# Editing an antibody Fv against a helix-hairpin-helix protein

The target was a helix-hairpin-helix DNA-binding motif class 1 domain-containing protein from a hydrothermal vent metagenome.

Target sequence: MKRMTNVVLSVMMFCVTPLYSGLAWSGPVNINSADALTLAKELTGIGEKKAQAIVRYRDQNGPFTNIEALTNVKGISAKIIEKNKADLNL

Starting Fv, numbered sequentially along the heavy (H:) and light (L:) chains: VH: EVQLVESGGGLVQPGGSLRLSCAASGFTINDHNIHWVRQAPGKGLEWVGWIKPESGATNYADSVKGRFTISADTSKNTAYLQMNSLRAEDTAVYYCARNLVVKTGGRKLVGVFAYWGQGTLVTVSS VL: DIQMTQSPSSLSASVGDRVTITCRASQDIDDYLAWYQQKPGKAPKLLIYSADSLQSGVPSRFSGSGSGTDFTLTISSLQPEDFATYYCQQDYRSPWTFGQGTKVEIK

Structure prediction before any mutation:
């Protein structure tokens, strides 16, 4: 019955993953396409106001060409980018 | 240190064309947004358009869209304003301007005009 | 487009006076507002950015305040070199729009 046990664990892990959103694997966030809600939820040190500022910036100035360009957004420092480096993509 | 110098203004007939230059020194235009802003005699300021030389992206005011083209030659550190189908209402002093970079931290305020040339006069008259 | 309305369109003042110029945006622009000074025959000069931040090299008698839709430029003690036209400009959304200007003249 080892195969049945492994299947049950795999199903339980998939079923539990949505319930542990704070522990869920957080894949990279696309800074050129993600909305303000997604940016605020997925990124450390980026709340609603900073997330809205990211969206405003790319709408007015065109898409970001690199992650470091986020420092041009009001309230976003190089330190915030470093904290989120693994979670940010274009 | 930062300097912008416009040139190419003059008298032109309605329907004519003119090309303005904005020669930059003390900074690399590829790292900034270059704007054109105009002022009709005795009137206020009107934004014309901008170029982001890094990507070649441009944007224009509706009043000039389809008639004016902004370009840049980064090897000459110069931006250009090509004006076609000129009208009497295009008569103005034309300024080029560069965005502000906040001294501490280096944040670019893309729509804030920290440096201006002295302007070049374009007169559209028969 | 965001319309910027300045008030007054002109004023007369004496050296030493406190001068206040207002600017109203047609919609909320947070603090994305700049102030410029322009003298006849010269390019505009940036005074204030982000509503209340003083540009490098600008005298401390100039100050800005406000957020949202209502903004103020204040000159605490008018000097002879301050007789000029003043413009507000929003940098919230393109097209970047200017107020109509306020001319400050000698009384």
């Amino acid at each position: 019955m080892k195969r049945m046990t492994n299947v049950v664990l795999s199903v339980m892990m998939f079923c539990v993953t949505p319930l542990y959103s704070g522990l869920a694997w957080s894949g990279p966030v696309n800074i050129n396409s993600a909305d303000a809600l997604t940016l605020a939820k997925e990124l450390t040190g980026i709340g609603e106001k900073k997330a809205q500022a990211i969206v405003r910036y790319r709408d007015q100035n065109g898409p970001f060409t690199n992650i470091e360009a986020l420092t041009n957004v009001k309230g976003i420092s190089a330190k915030i980018i470093e904290k989120n480096k693994a979670d940010l993509n274009l | 240190e930062v300097q912008l110098v416009e040139s190419g203004g003059g008298l032109v007939q309605p329907g004519g064309s003119l090309r303005l230059s904005c020669a930059a020194s003390g900074f690399t235009i590829n790292d900034h947004n270059i704007h054109w802003v105009r002022q009709a005699p005795g009137k206020g300021l009107e934004w014309v358009g901008w170029i982001k030389p890094e990507s070649g992206a441009t944007n224009y005011a509706d009043s000039v869209k389809g008639r004016f083209t902004i370009s840049a030659d980064t090897s000459k550190n110069t931006a250009y304003l090509q004006m076609n189908s000129l009208r009497a209402e295009d008569t103005a002093v034309y300024y080029c301007a560069r965005n502000l970079v906040v001294k501490t931290g280096g944040r670019k305020l893309v729509g804030v005009f920290a440096y201006w040339g002295q302007g070049t006069l374009v007169t559209v008259s028969s | 487009d965001i319309q910027m309305t300045q008030s007054p369109s002109s004023l007369s003042a004496s050296v030493g006076d406190r001068v206040t110029i207002t600017c109203r945006a047609s919609q909320d622009i947070d603090d994305y507002l700049a102030w410029y000074q322009q003298k006849p025959g010269k390019a505009p000069k940036l005074l204030i950015y982000s509503a209340d931040s003083l540009q490098s090299g600008v005298p401390s008698r100039f100050s800005g305040s406000g957020s949202g839709t209502d903004f103020t430029l204040t000159i605490s003690s008018l000097q002879p070199e301050d007789f000029a036209t003043y413009y507000c400009q929003q940098d919230y959304r393109s097209p970047w729009t200017f107020g109509q200007g306020t001319k400050v003249e000698i009384k």

Nothing was measured experimentally; all structures and effects on binding are computed predictions.

## Step 1: H:N33->Y/H:R107->G/L:Y32->A

These edits were predicted to weaken binding, so the starting design remained the template. H:R107 in CDR-H3 had packed against the target's N72 and K74, L:Y32 in CDR-L1 had hydrogen-bonded to target R56, and H:N33 in CDR-H1 had grazed target N61. Glycine and alanine probably offered too little side chain, but the variant could not be reliably placed on the target.

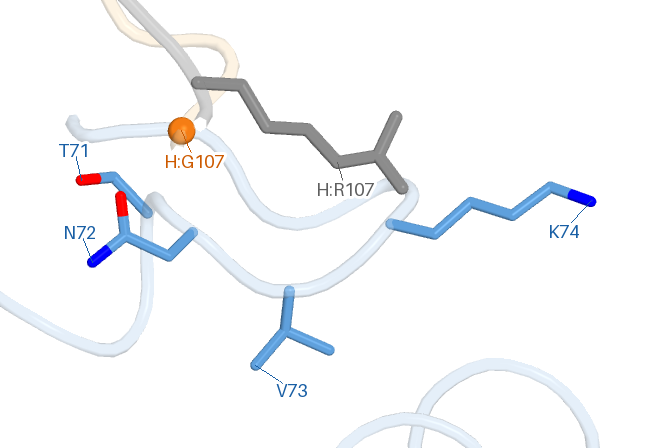
H:R107->G overlaid on the template's pose near target N72 and K74, with the old side chain gray, the new residue orange and the target blue. The close-ups each come from a single predicted structure, whose polar contacts are dashed; the discussion ignores those that don't recur across predictions.

## Step 2: H:R107->Q/L:Y32->W/L:R93->N

Predicted binding weakened with this set, which was dropped. Glutamine removed the charge of H:R107, tryptophan lacked the hydroxyl that L:Y32 could offer target R56, and asparagine replaced a CDR-L3 arginine that only brushed target Q60. No trustworthy pose emerged to show which mattered.

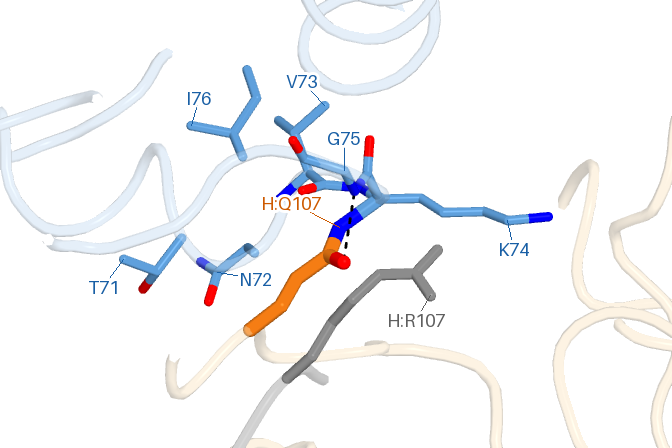
H:R107->Q with target residues T71 to I76.

## Step 3: L:D30->G

On its own, this edit was predicted to weaken binding, and the template stood. L:D30 had formed a salt bridge with target K74. The variant's placement was uncertain, but losing that carboxylate is a likely cause, perhaps along with a looser CDR-L1.

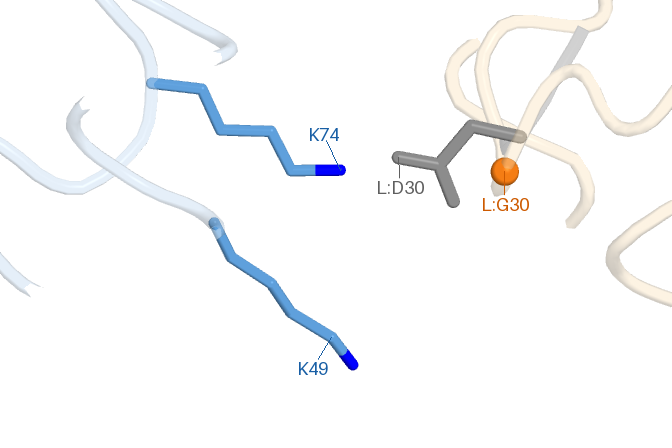
L:D30->G with target K49 and K74.

## Step 4: L:D30->Y/L:D31->E/L:Y32->E

Rewriting this stretch of CDR-L1 weakened predicted binding and was not kept. Both aspartates had paired with target K74, while L:Y32 lay against target R56. The loop still carried two acids, so their position and reach may matter more than net charge, though there was no dependable pose to check.

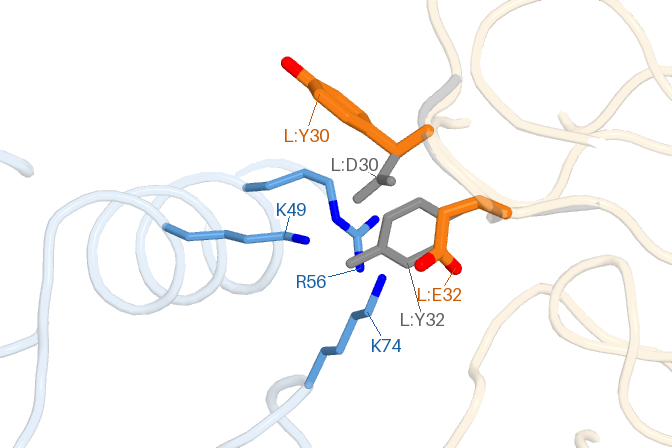
L:D30->Y and L:Y32->E overlaid on the template's pose near target K49, R56 and K74.

## Step 5: H:G106->E/L:Y32->D/L:W96->R

This combination was predicted to strengthen binding and became the template. L:D32 gave up the tyrosine's hold on target R56 and joined the neighbouring aspartates in pairing with target K74, while L:Y92 gained a hydrogen bond to R56. In CDR-L3, L:W96 had simply packed on target Q60; arginine kept that contact and added hydrogen bonds to the Q60 backbone and to N61. H:E106, like the glycine, only skimmed target N72.

The new polar pairings plausibly outweighed the loss of L:S94's hydrogen bonds to Q60, but the three edits' contributions cannot be separated.

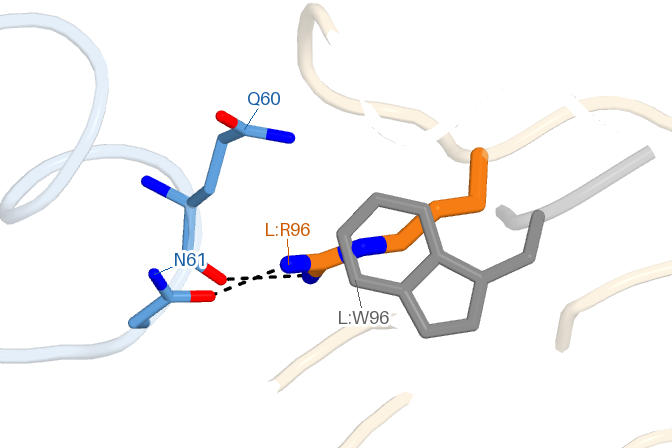
L:W96->R with target Q60 and N61.

## Step 6: H:R107->Y

Tyrosine here strengthened predicted binding and was carried forward. It made only glancing contact with target T71 and N72, whereas the arginine had packed on N72, so the gain probably arose indirectly.

H:E106 acquired a hydrogen bond to the backbone of target A78, H:L109 replaced H:K108 in making a backbone hydrogen bond to N72, and H:K52 met target P63. H:V110 left target Y57 and N61. Removing a positive charge near target K74 may also have helped.

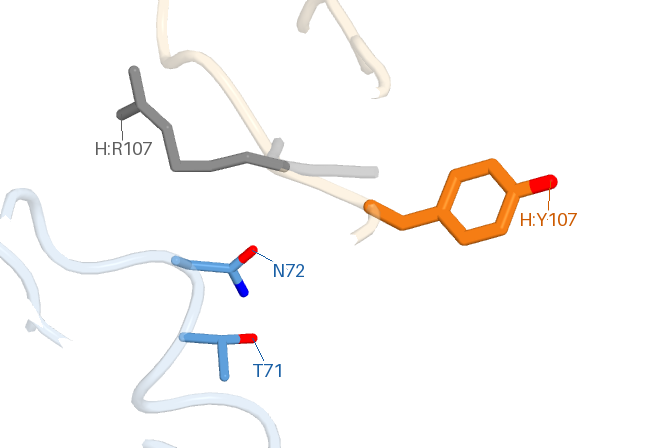
H:R107->Y with target T71 and N72.

## Step 7: H:S55->A

This CDR-H2 edit was predicted to strengthen binding and joined the template. The serine had hovered at the edge of target P63 and T65, while alanine settled against P63, and H:K52 went from packing on that proline to hydrogen-bonding with its backbone. A methyl group probably suits the nonpolar ring better than a hydroxyl does.

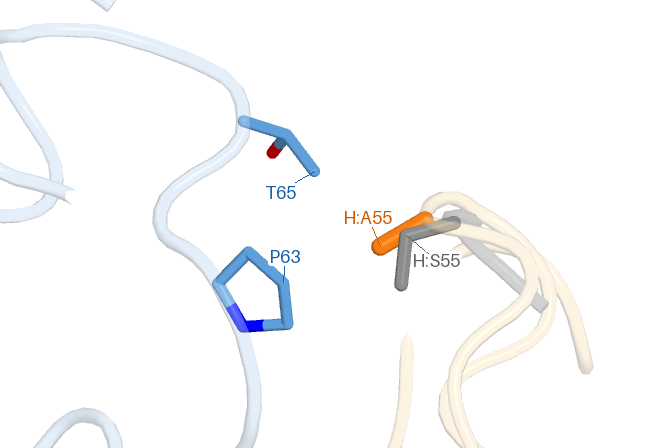
H:S55->A with target P63 and T65.

## Step 8: H:L109->A/L:D31->Y/L:Y92->L

Predicted binding weakened sharply, and the template was retained. L:D31 had salt-bridged target K74, and L:Y92 had both packed against and hydrogen-bonded to target R56; the replacements lacked the necessary acid and hydroxyl. H:L109 had bonded to target N72 through its backbone, which alanine also has. That points toward the light-chain edits, although no reliable pose was found.

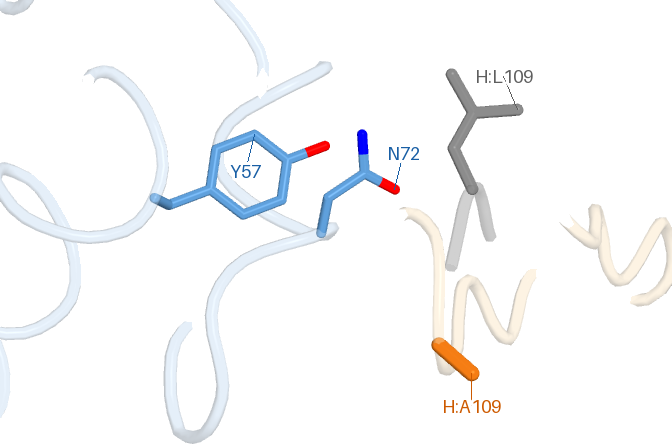
H:L109->A overlaid on the template's pose near target Y57 and N72.

## Step 9: H:A55->N/L:D32->Y/L:R96->W

These edits, two of them reversions, were predicted to weaken binding greatly and were discarded. L:Y32 recovered its contacts with target R56 at the cost of the K74 salt bridge. L:W96 packed on target Q60 without arginine's hydrogen bonds, and H:N55 only grazed target P63 and T65.

The pose shifted, and H:W50 lost its hold on Q60. The result fits the readings of steps 5 and 7 without singling out one position.

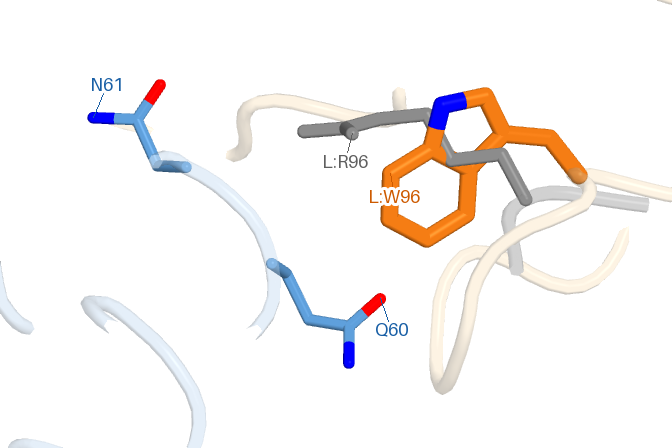
L:R96->W with target Q60 and N61.

## Step 10: H:H32->Y/H:L109->F/L:R93->K

Together these were predicted to strengthen binding, giving a new template. L:R93 had pressed against target R56, positive against positive; lysine lost that contact and only brushed target Q60, possibly easing repulsion. Position H:32 had no stable target contact before or after, and H:F109 lost the leucine's backbone bond to target N72.

Nearby, H:Y107 gained packing on target I76 and S77, and H:K108 a hydrogen bond to target T71, while L:D91 lost one to Q60. A reseated CDR-H3 could therefore also explain the gain.

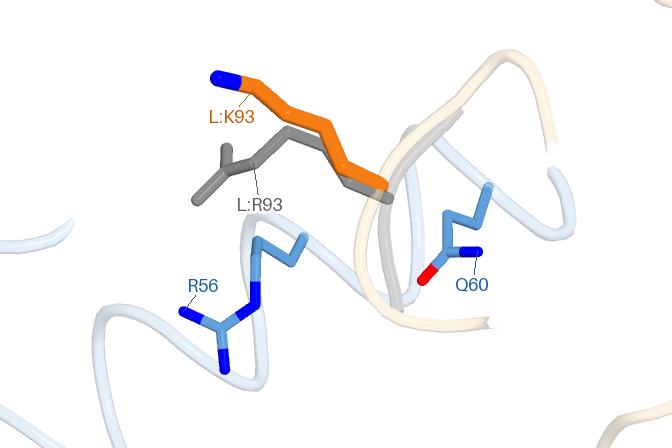
L:R93->K with target R56 and Q60.

## Step 11: H:K108->H/L:D91->N/L:R96->M

A large weakening of binding was predicted, and the template stayed. H:K108 had hydrogen-bonded to and packed against target T71 and N72, which a shorter histidine may not reach. Methionine could not reproduce L:R96's hydrogen bonds to target Q60 and N61, while L:D91 had bonded to Q60 through its backbone. The variant's pose was too uncertain to apportion the loss.

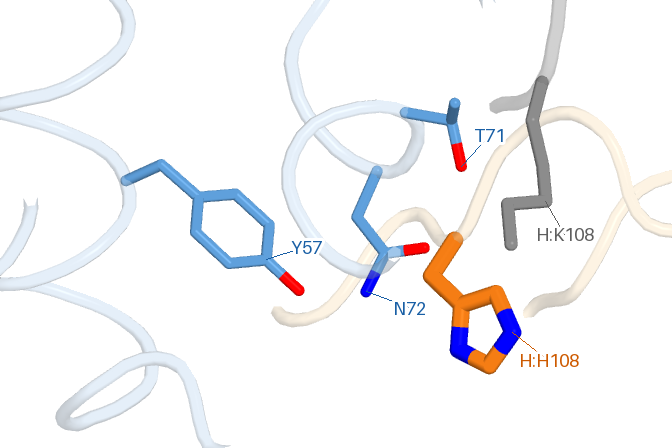
H:K108->H overlaid on the template's pose near target Y57, T71 and N72.

## Step 12: L:Y92->K

This single edit weakened predicted binding substantially and was set aside. Tyrosine had given target R56 both a ring to pack against and a hydrogen-bond partner. Lysine removed the ring and brought a like charge, a plausible explanation even without a convincing pose.

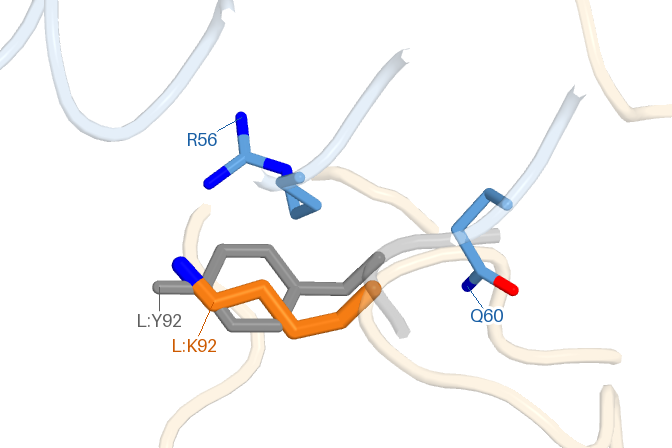
L:Y92->K with target R56 and Q60.

## Step 13: L:Y92->E/L:K93->L/L:R96->S

These CDR-L3 edits were predicted to weaken binding markedly, leaving the template unchanged. Glutamate might have paired with target R56 but lacked the tyrosine's ring, and serine was probably too short to bridge target Q60 and N61 as L:R96 had. L:K93 had made little contact. With three edits and no secure placement, glutamate was not tested cleanly.

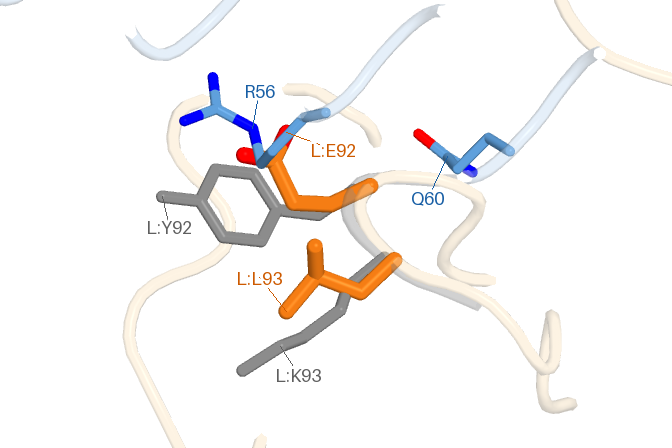
L:Y92->E and L:K93->L overlaid on the template's pose near target R56 and Q60.

## Step 14: L:R96->I

Isolating this position gave much weaker predicted binding, so arginine stayed. Isoleucine's side chain cannot donate hydrogen bonds to the target's Q60 backbone or N61. Although its pose was unresolved, the result suggests a need for a long polar donor, consistent with the tryptophan, methionine and serine variants.

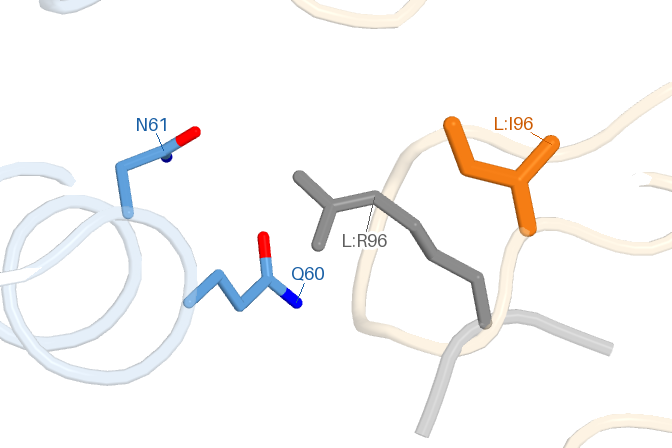
L:R96->I with target Q60 and N61.

## Step 15: L:D30->Q/L:D31->G/L:S94->L

Binding was predicted to weaken considerably, and these edits were not adopted. They removed two of the three carboxylates around target K74 and put a bulkier leucine where L:S94 had packed on target Q60. The complex could not be modelled with confidence, but lost charge pairing would agree with step 3.

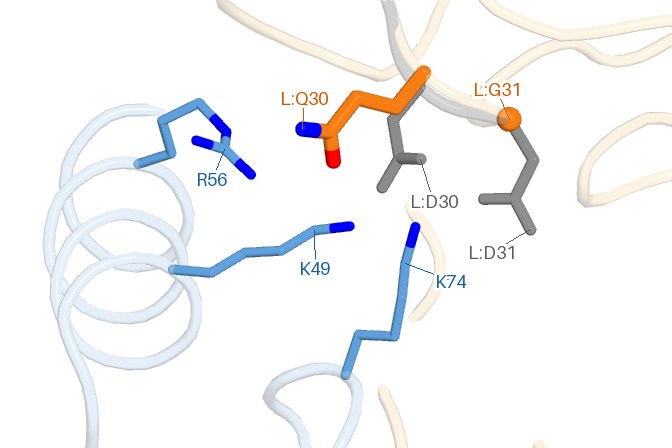
L:D30->Q and L:D31->G overlaid on the template's pose near target K49, R56 and K74.

## The resulting design

The template from step 10 was the best overall, with a confidently modelled interface and far stronger predicted binding than the start. It carried H:H32->Y/H:S55->A/H:G106->E/H:R107->Y/H:L109->F/L:Y32->D/L:R93->K/L:W96->R.

Final sequence: VH: EVQLVESGGGLVQPGGSLRLSCAASGFTINDYNIHWVRQAPGKGLEWVGWIKPEAGATNYADSVKGRFTISADTSKNTAYLQMNSLRAEDTAVYYCARNLVVKTGEYKFVGVFAYWGQGTLVTVSS VL: DIQMTQSPSSLSASVGDRVTITCRASQDIDDDLAWYQQKPGKAPKLLIYSADSLQSGVPSRFSGSGSGTDFTLTISSLQPEDFATYYCQQDYKSPRTFGQGTKVEIK

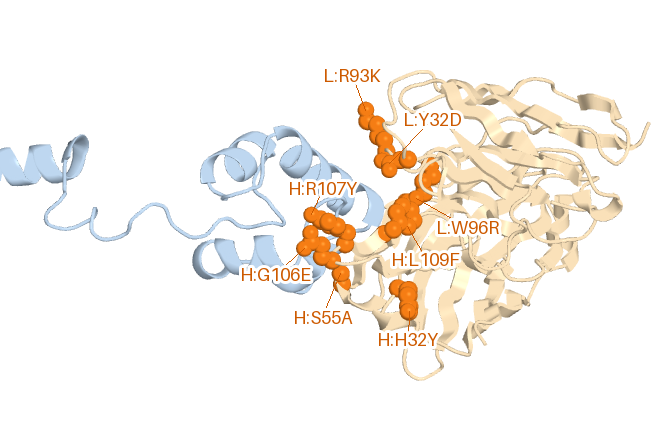
The final complex, with the target pale blue, the binder pale orange and side chains that differ from the start as orange spheres.

## What this target wants

On the light chain, the predictions favored aspartates at L:30, L:31 and L:32 around target K74, tyrosine at L:92 against target R56, and arginine at L:96 bonding to target Q60 and N61. Single edits supported L:D30, L:Y92 and L:R96 directly.

On the heavy chain, they favored a small nonpolar residue at H:55 against target P63, and tyrosine at H:107, which ended up along target G75 to S77. The final model also had H:K108 bonding to target T71 and N72, H:E106 paired with target K79, and H:N33, H:W50 and H:K52 bonding to the target backbone at N61, Q60 and P63 respectively, though none was tested alone.

The predictions argued against stripping acids from CDR-L1, crowding target R56 with positive charge, or replacing L:R96 with a short or hydrophobic side chain.